The target is a recombinase domain-containing protein from Paludibaculum.

Target sequence: MGKSERVREVLTGPLTPGELDRRAAEGWHPVAVEWERLVDPAADWRPPVQEVPYGLRVAADNKHLEEHPEEVEIMLGILEGIVEDRPMSRIADELNRRGFRMRTDEAWTQSGVFELLPRLIDFSPRLFKREEWIERRRKLRHAAV

Starting binder sequence: SLEELKEEAKEVAKLLKKLDKAIEITEKNYGDSEEGKSNIELYKKIQKAVKEDFLKKLLEFLQ

The two are predicted to dock like this:
Amino acid sequence: MGKSERVREVLTGPLTPGELDRRAAEGWHPVAVEWERLVDPAADWRPPVQEVPYGLRVAADNKHLEEHPEEVEIMLGILEGIVEDRPMSRIADELNRRGFRMRTDEAWTQSGVFELLPRLIDFSPRLFKREEWIERRRKLRHAAV
Amino acid sequence: SLEELKEEAKEVAKLLKKLDKAIEITEKNYGDSEEGKSNIELYKKIQKAVKEDFLKKLLEFLQ
């Protein structure tokens, strides 16, 4: 029989298409999948930490998601810039000047702002209802029309 | 590059469709309220910003 090599890798997050491609390029192929779920009759299922949606963070109890104040402020800042008809590059520059950074710890770029827009749209009903946003929207020069 | 521009065009199209859906849902469920009208206006402003940003990139690529 021919020899084969196996390696077992503990996932730190969802297995991405990019990781699969890297393994395949190195000559690996999956031979088994092991699924694990926590069985806790008294607690809610909790989401994986590494897939926390933008605008949310893991609460101190490690079981629930809560709003991430800085990321909410970043999304509000992007909305303000859009209301004021600022190009995305200037929105990114403003975020950087205020000391904000992307989750990667890199400076904001036009592309970074663009890539956040799908999530911002999904999160927007929560943003629109915030009294903080309503107050800020009312003071913007383009708020009326 | 041309390939990056083509991929961004696909992402722009998907984003504009997502916004069309958000507008449709908001209009159907909240279209008569001032809050609903304001939210629809915001979605349309996001669409405008996305279109203008992509158009600028396209024009720079073409000279």

All structures and binding outcomes here are computed predictions, not measurements.

## Variant 1

Binder Leu42 packs against target Phe128, Trp133 and Arg137, and binder Ala49 against target Ile82. Is the binder improved by mutating leucine 42 to serine and alanine 49 to glutamine?

Prediction: It appears not; modelled binding worsens sharply, and no reliable pose emerges. Lost hydrophobic packing or crowding by glutamine could be responsible. The starting design remains the baseline.

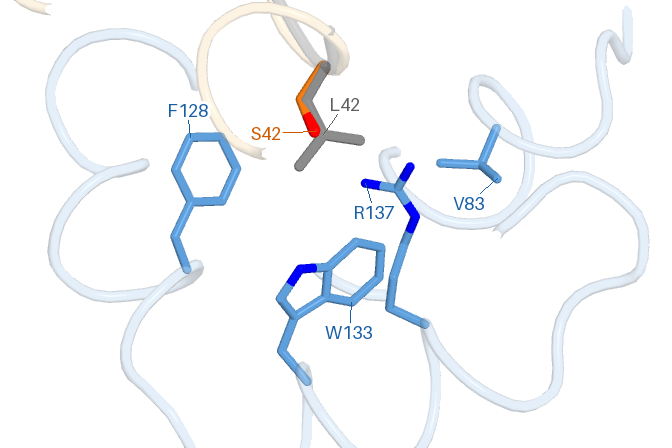
Leucine 42 (gray) to serine (orange) is overlaid on the baseline pose, with target Phe128, Trp133 and Arg137 in blue. Only one of the repeated predictions is pictured each time, with dashes for its possible hydrogen bonds; the text goes by what most predictions agree on, which may be fewer bonds.

## Variant 2

Binder Leu15 touches target Phe114, Leu117, Pro118 and Ile121, the last shared with binder Leu19. Could leucine 15 to glutamine and leucine 19 to aspartate give a tighter hold?

Prediction: No, a far looser hold is expected. The binder cannot be placed confidently, probably because polar side chains suit this hydrophobic patch poorly.

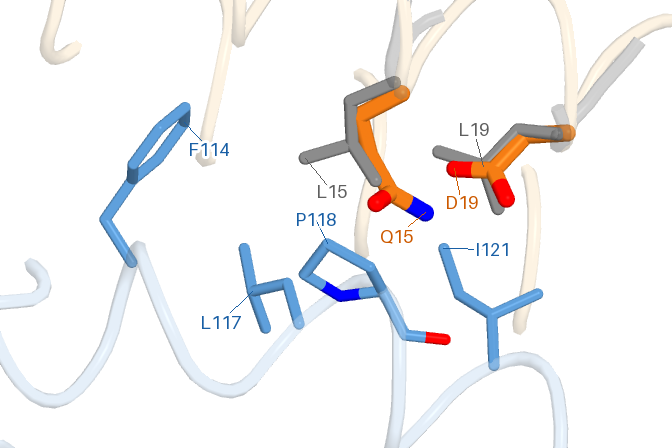
Leucine 15 to glutamine and leucine 19 to aspartate are overlaid near target Phe114 and Ile121.

## Variant 3

Binder Tyr43 hydrogen-bonds to target Ser124 and rests against target Phe128. True or false: the tyrosine 43 to histidine variant binds less tightly than the baseline.

Prediction: True, predicted binding is much weaker, with no dependable pose. The smaller, more polar histidine may fill tyrosine's space inadequately.

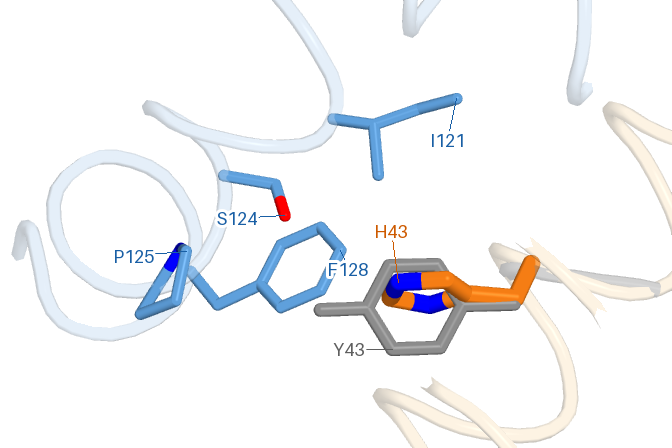
Tyrosine 43 to histidine is overlaid near target Ser124 and Phe128.

## Variant 4

Binder Ile46 sits against target Ile82. Is the binder improved by isoleucine 46 to tyrosine?

Prediction: It appears not; computed binding falls steeply, and the binder's placement becomes uncertain. The aromatic ring is probably too bulky for this spot.

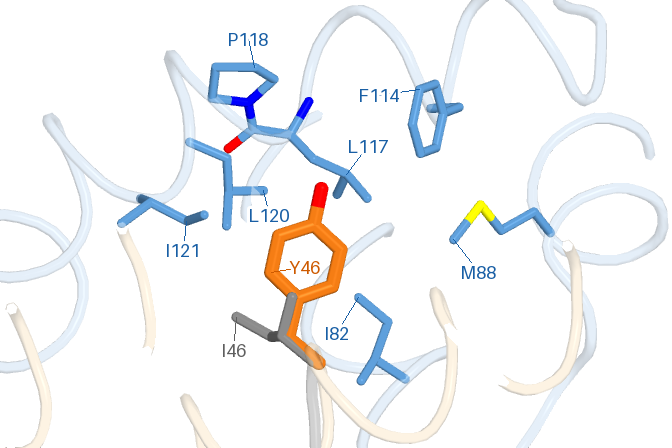
Isoleucine 46 to tyrosine is overlaid near target Ile82 and Leu117.

## Variant 5

Binder Leu15 covers the target's Phe114 patch, while binder Tyr30 makes no lasting contact. Could leucine 15 to aspartate and tyrosine 30 to methionine tighten the hold?

Prediction: No, the modelled hold is far looser, without a convincing pose. Burying aspartate's charge is the likelier cause, though the mutations are not separated.

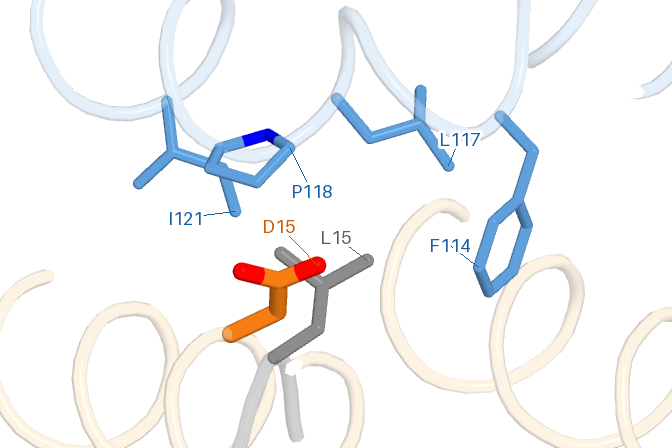
Leucine 15 to aspartate appears beside target Phe114, Leu117, Pro118 and Ile121.

## Variant 6

Binder Glu11 leans on target Phe114, and binder Glu34 has no consistent target partner. True or false: with glutamate 11 to lysine and glutamate 34 to tryptophan, the variant binds less tightly than the baseline.

Prediction: False; it is predicted to bind more tightly and becomes the baseline. Lys11 keeps the Phe114 contact and adds a salt bridge to target Glu115, while Trp34 reaches target Ala143. Binder Lys57 also gains a hydrogen bond to target Gln110. Complementary charge and added packing may both help, but neither mutation can be credited alone.

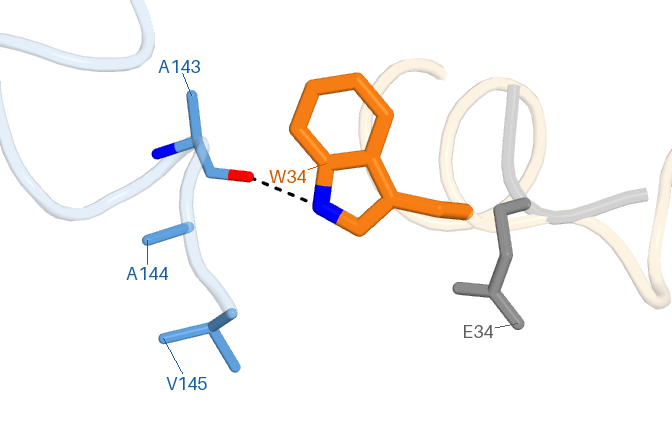
Glutamate 34 to tryptophan appears beside target Ala143, Ala144 and Val145.

## Variant 7

Binder Leu19 contacts target Ile121, and binder Ala49 grazes target Met88. Is the binder improved by leucine 19 to histidine and alanine 49 to leucine?

Prediction: It appears not; expected binding is much worse, and no clear pose remains. Histidine's polarity, the extra bulk at position 49, or both may disrupt the fit.

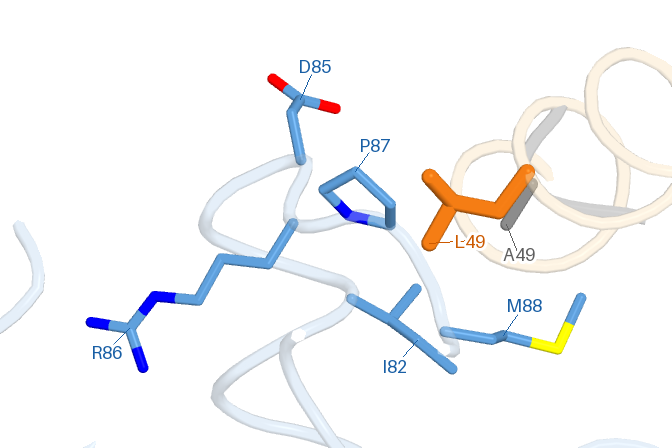
Alanine 49 to leucine is overlaid near target Ile82 and Met88.

## Variant 8

Binder Leu19 rests on target Ile121. Could leucine 19 to arginine give a tighter hold?

Prediction: No, the computed hold is far looser, and the pose is unreliable. A long, charged side chain seems a poor partner for the target's nonpolar isoleucine.

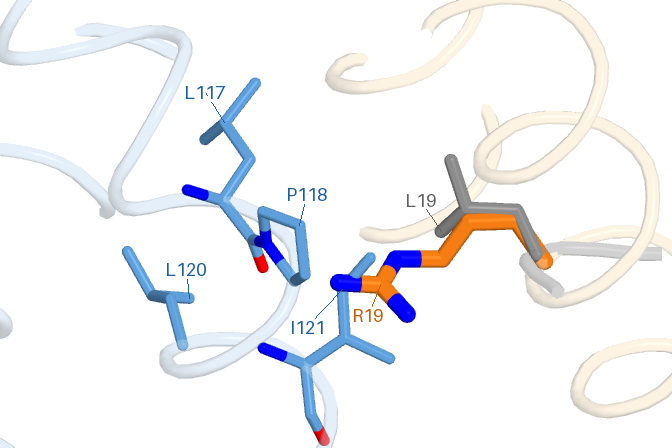
Leucine 19 to arginine is overlaid near target Leu117 and Ile121.

## Variant 9

Binder Leu19 and Val50 meet target Ile121 and Phe114, respectively. True or false: leucine 19 to tyrosine with valine 50 to isoleucine weakens binding relative to the baseline.

Prediction: True, modelled binding weakens greatly, leaving no trustworthy pose. Both replacements are larger, so either may overcrowd the interface.

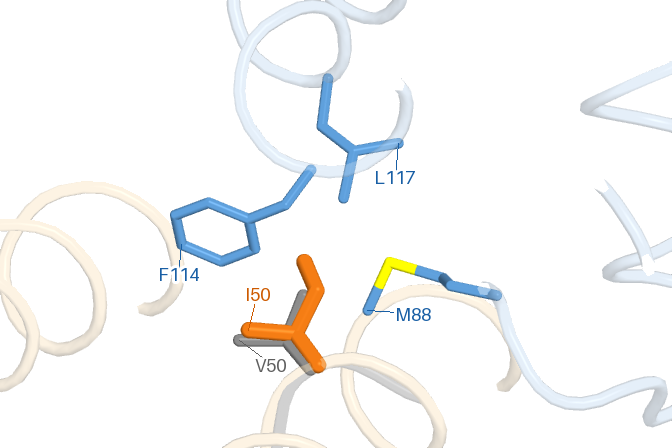
Valine 50 to isoleucine is overlaid near target Met88, Phe114 and Leu117.

## Variant 10

Binder Leu15 lies among target Phe114, Leu117, Pro118 and Ile121. Is the binder improved by leucine 15 to methionine?

Prediction: It appears not; predicted binding worsens. Met15 keeps those partners except Ile121, and binder Ile46 picks up target Leu117. Flexible, unbranched methionine may fit the patch less snugly than a branched side chain.

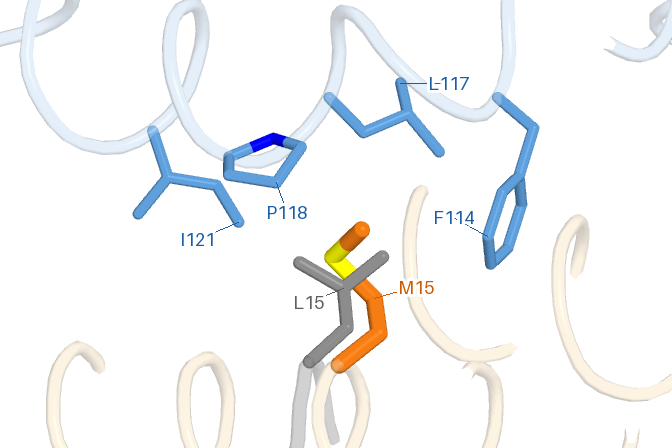
Leucine 15 to methionine appears beside target Phe114, Leu117, Pro118 and Ile121.

## Variant 11

Binder Asn39 touches target Phe128. Could asparagine 39 to glutamine give a tighter hold?

Prediction: Yes, a tighter hold is expected, and this variant becomes the baseline. Gln39 retains Phe128, touches target Pro125 and hydrogen-bonds to target Ser124, probably because its extra methylene extends the amide's reach. Binder Tyr43 gives up its own bond to Ser124 and settles against target Ile121. Binder Ile46 gains contact with target Leu117, while binder Lys45 loses target Val83.

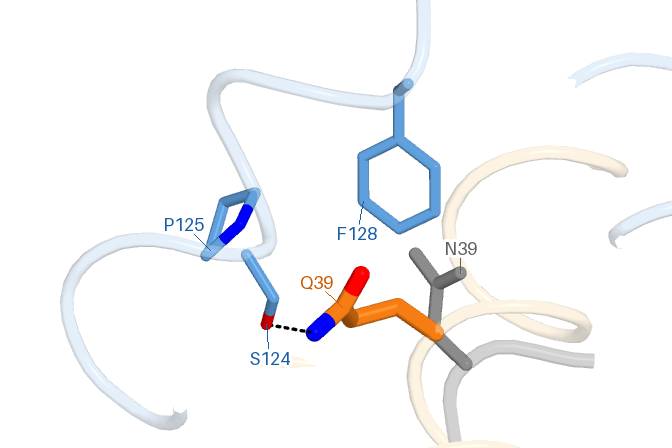
Asparagine 39 to glutamine appears beside target Ser124, Pro125 and Phe128.

## Variant 12

Binder Glu41 lies against target Leu140 and Ala144, and binder Lys48 forms a salt bridge with target Asp85. True or false: with glutamate 41 to alanine and lysine 48 to alanine, the variant binds less tightly than the baseline.

Prediction: False; computed binding is roughly equal, so the baseline stays. Ala41 keeps only Leu140, and the salt bridge disappears. Binder Gln39 and Ile46 lose target Phe128 and Leu117, respectively, while binder Ser38 gains a hydrogen bond to the backbone of target Arg137. The lost contacts may contribute little or be offset.

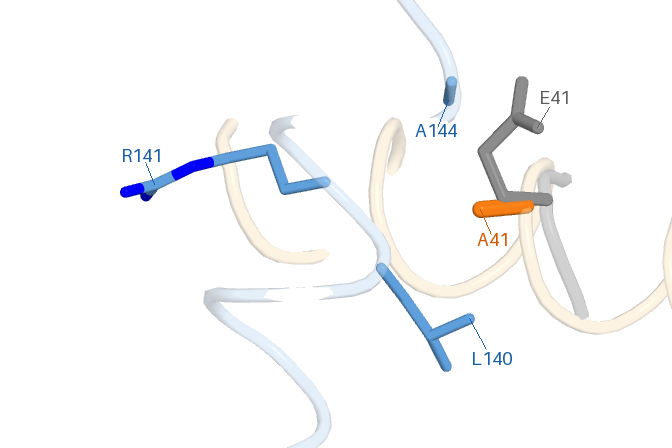
Glutamate 41 to alanine appears beside target Leu140, Arg141 and Ala144.

## Variant 13

Binder Leu42 now packs against target Leu79. Is the binder improved by leucine 42 to serine alone?

Prediction: It appears not; modelled binding deteriorates badly, with no credible pose. Small, polar serine probably leaves a hydrophobic space unfilled, which could also explain variant 1.

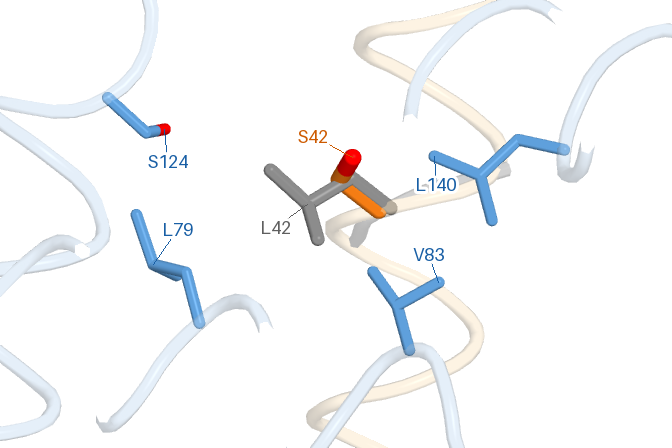
Leucine 42 to serine is overlaid near target Leu79 and Val83.

## Variant 14

Binder Ser38 touches target Arg137. Could serine 38 to alanine tighten the hold?

Prediction: No, the predicted hold stays similar, and serine is retained. Ala38 contacts target Phe128 instead, while binder Gln39 loses that contact. The hydroxyl seems dispensable.

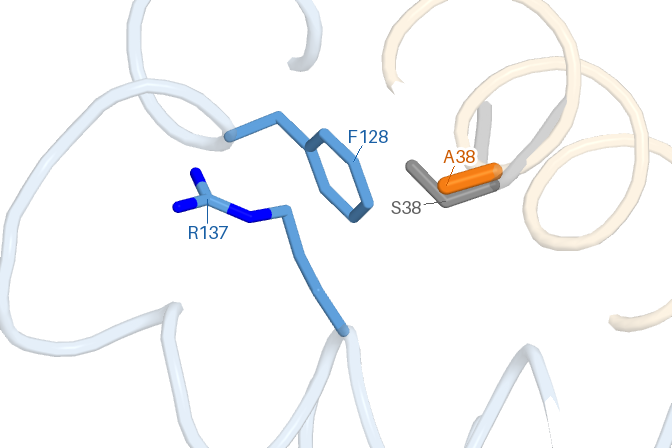
Serine 38 to alanine appears beside target Phe128 and Arg137.

## Variant 15

Binder Leu42 has target Leu79 as its partner. True or false: the leucine 42 to phenylalanine variant binds less tightly than the baseline.

Prediction: True, it is expected to bind far less tightly. Yet Phe42 touches target Leu79, Ile82, Leu120, Ser124 and Phe128. Nearby, binder Ser38 trades target Arg137 for Phe128, binder Lys45 gains target Ile82 and Val83, and binder Ile46 loses target Leu117. These contacts do not explain the large drop, though the ring may strain the fit.

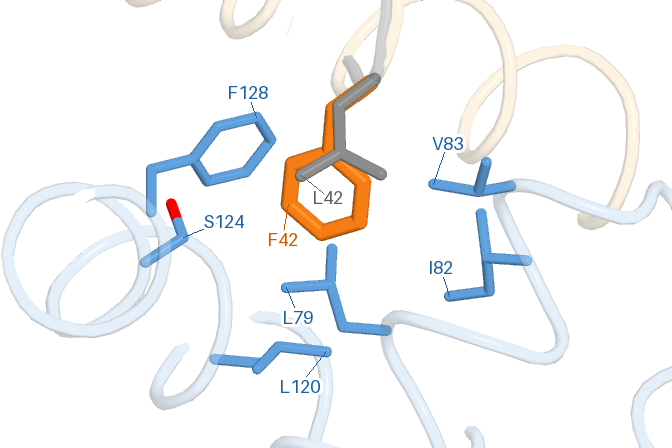
Leucine 42 to phenylalanine appears near target Leu79, Ile82 and Phe128, with the baseline binder overlaid on the new pose.

## Variant 16

Binder Gln39 engages target Ser124, Pro125 and Phe128, and binder Leu42 meets target Leu79. Is the binder improved by glutamine 39 to methionine and leucine 42 to arginine?

Prediction: It appears not; computed binding is far worse. Met39 keeps only Phe128, while Arg42 touches target Val83 and Phe128 and forms a salt bridge with target Glu131. The pose shifts, separating binder Trp34 from target Arg137 and Arg141, and binder Ser38 from Arg137. The new salt bridge apparently cannot repay the lost packing and hydrogen bond.

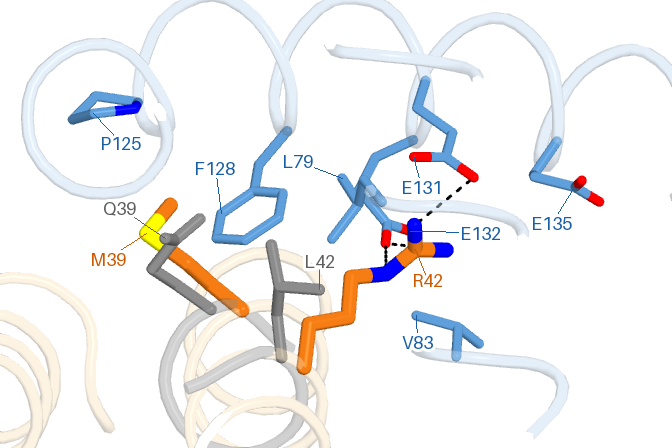
Glutamine 39 to methionine and leucine 42 to arginine appear beside target Val83, Phe128 and Glu131.

## Variant 17

Binder Ala22 only brushes target Ile121. Could alanine 22 to lysine give a tighter hold?

Prediction: No, the modelled hold is much looser, and no firm pose is found. Such light contact explains little, but there may be no room for a long, charged side chain.

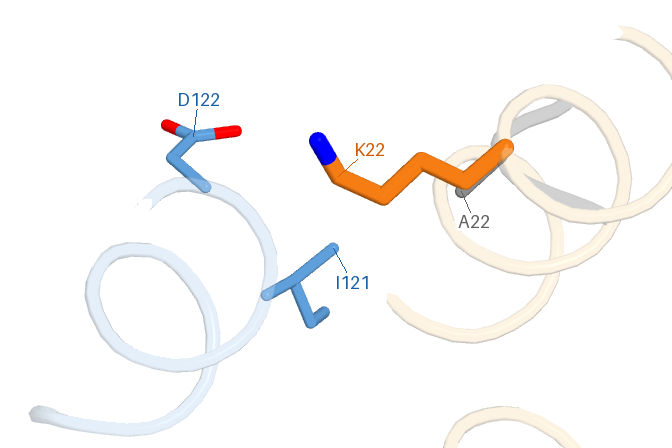
Alanine 22 to lysine is overlaid near target Ile121 and Asp122.

## Variant 18

Binder Glu35 skims target Phe128 and Arg137, while binder Ile46 packs against target Ile82 and Leu117. True or false: glutamate 35 to lysine with isoleucine 46 to alanine weakens binding relative to the baseline.

Prediction: True, predicted binding is far weaker, and the pose is uncertain. Alanine may leave a cavity, lysine may repel Arg137, or both.

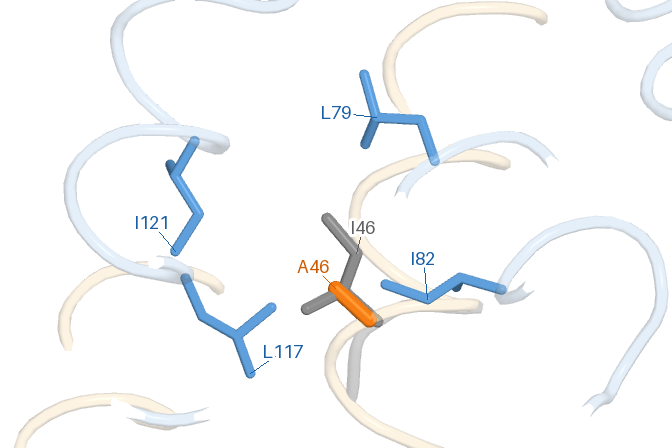
Isoleucine 46 to alanine is overlaid near target Ile82 and Leu117.

## Variant 19

Binder Leu15 now contacts target Phe114, Leu117 and Pro118. Is the binder improved by leucine 15 to isoleucine?

Prediction: It appears not; expected binding hardly changes, and leucine stays. Ile15 loses Leu117 but keeps Phe114 and Pro118, suggesting that either branched hydrophobic residue serves.

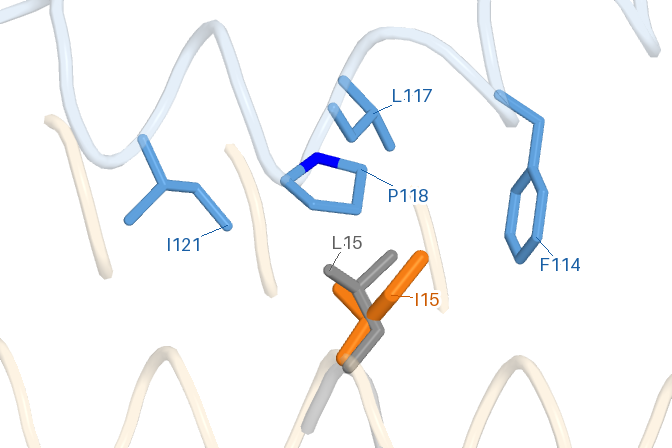
Leucine 15 to isoleucine appears beside target Phe114, Leu117 and Pro118.

## What the predictions favor

The best design is variant 11, predicted to bind far better than the starting binder. It carries glutamate 11 to lysine, glutamate 34 to tryptophan and asparagine 39 to glutamine.

Final binder sequence: SLEELKEEAKKVAKLLKKLDKAIEITEKNYGDSWEGKSQIELYKKIQKAVKEDFLKKLLEFLQ

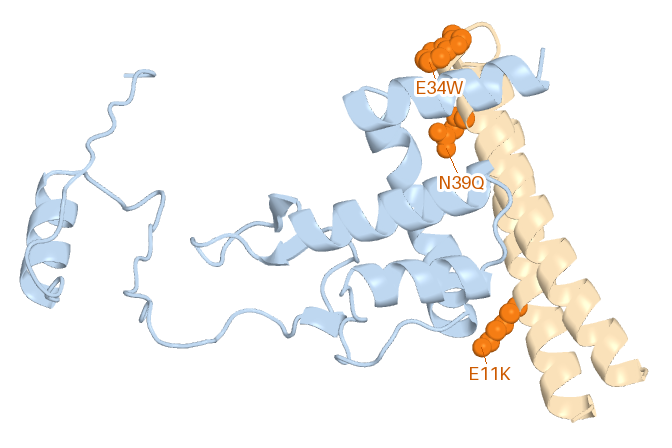
The final complex shows the target in pale blue and the binder in pale orange, with mutated side chains as orange spheres.

The predictions favor a core of medium-sized, branched hydrophobic side chains. Leucine or isoleucine at binder position 15 covers target Phe114 and Pro118, while binder Leu19, Leu42 and Ile46 meet target Ile121, Leu79 and Ile82, respectively. Beside them, the binder fares better with tyrosine than histidine at 43, and with alanine than lysine at 22.

Around this core, the models favor binder Gln39, whose amide reaches target Ser124. Binder Lys11 and Trp34 are supported as a pair, the first bridging to target Glu115 and the second ultimately lying against target Arg137, Arg138 and Arg141. Alanine is tolerated at binder position 38, and at 41 and 48 together.

The predictions argue against adding charge or polarity to the core, shrinking its side chains, or placing aromatic rings at 42 or 46, even when a larger residue makes more contacts.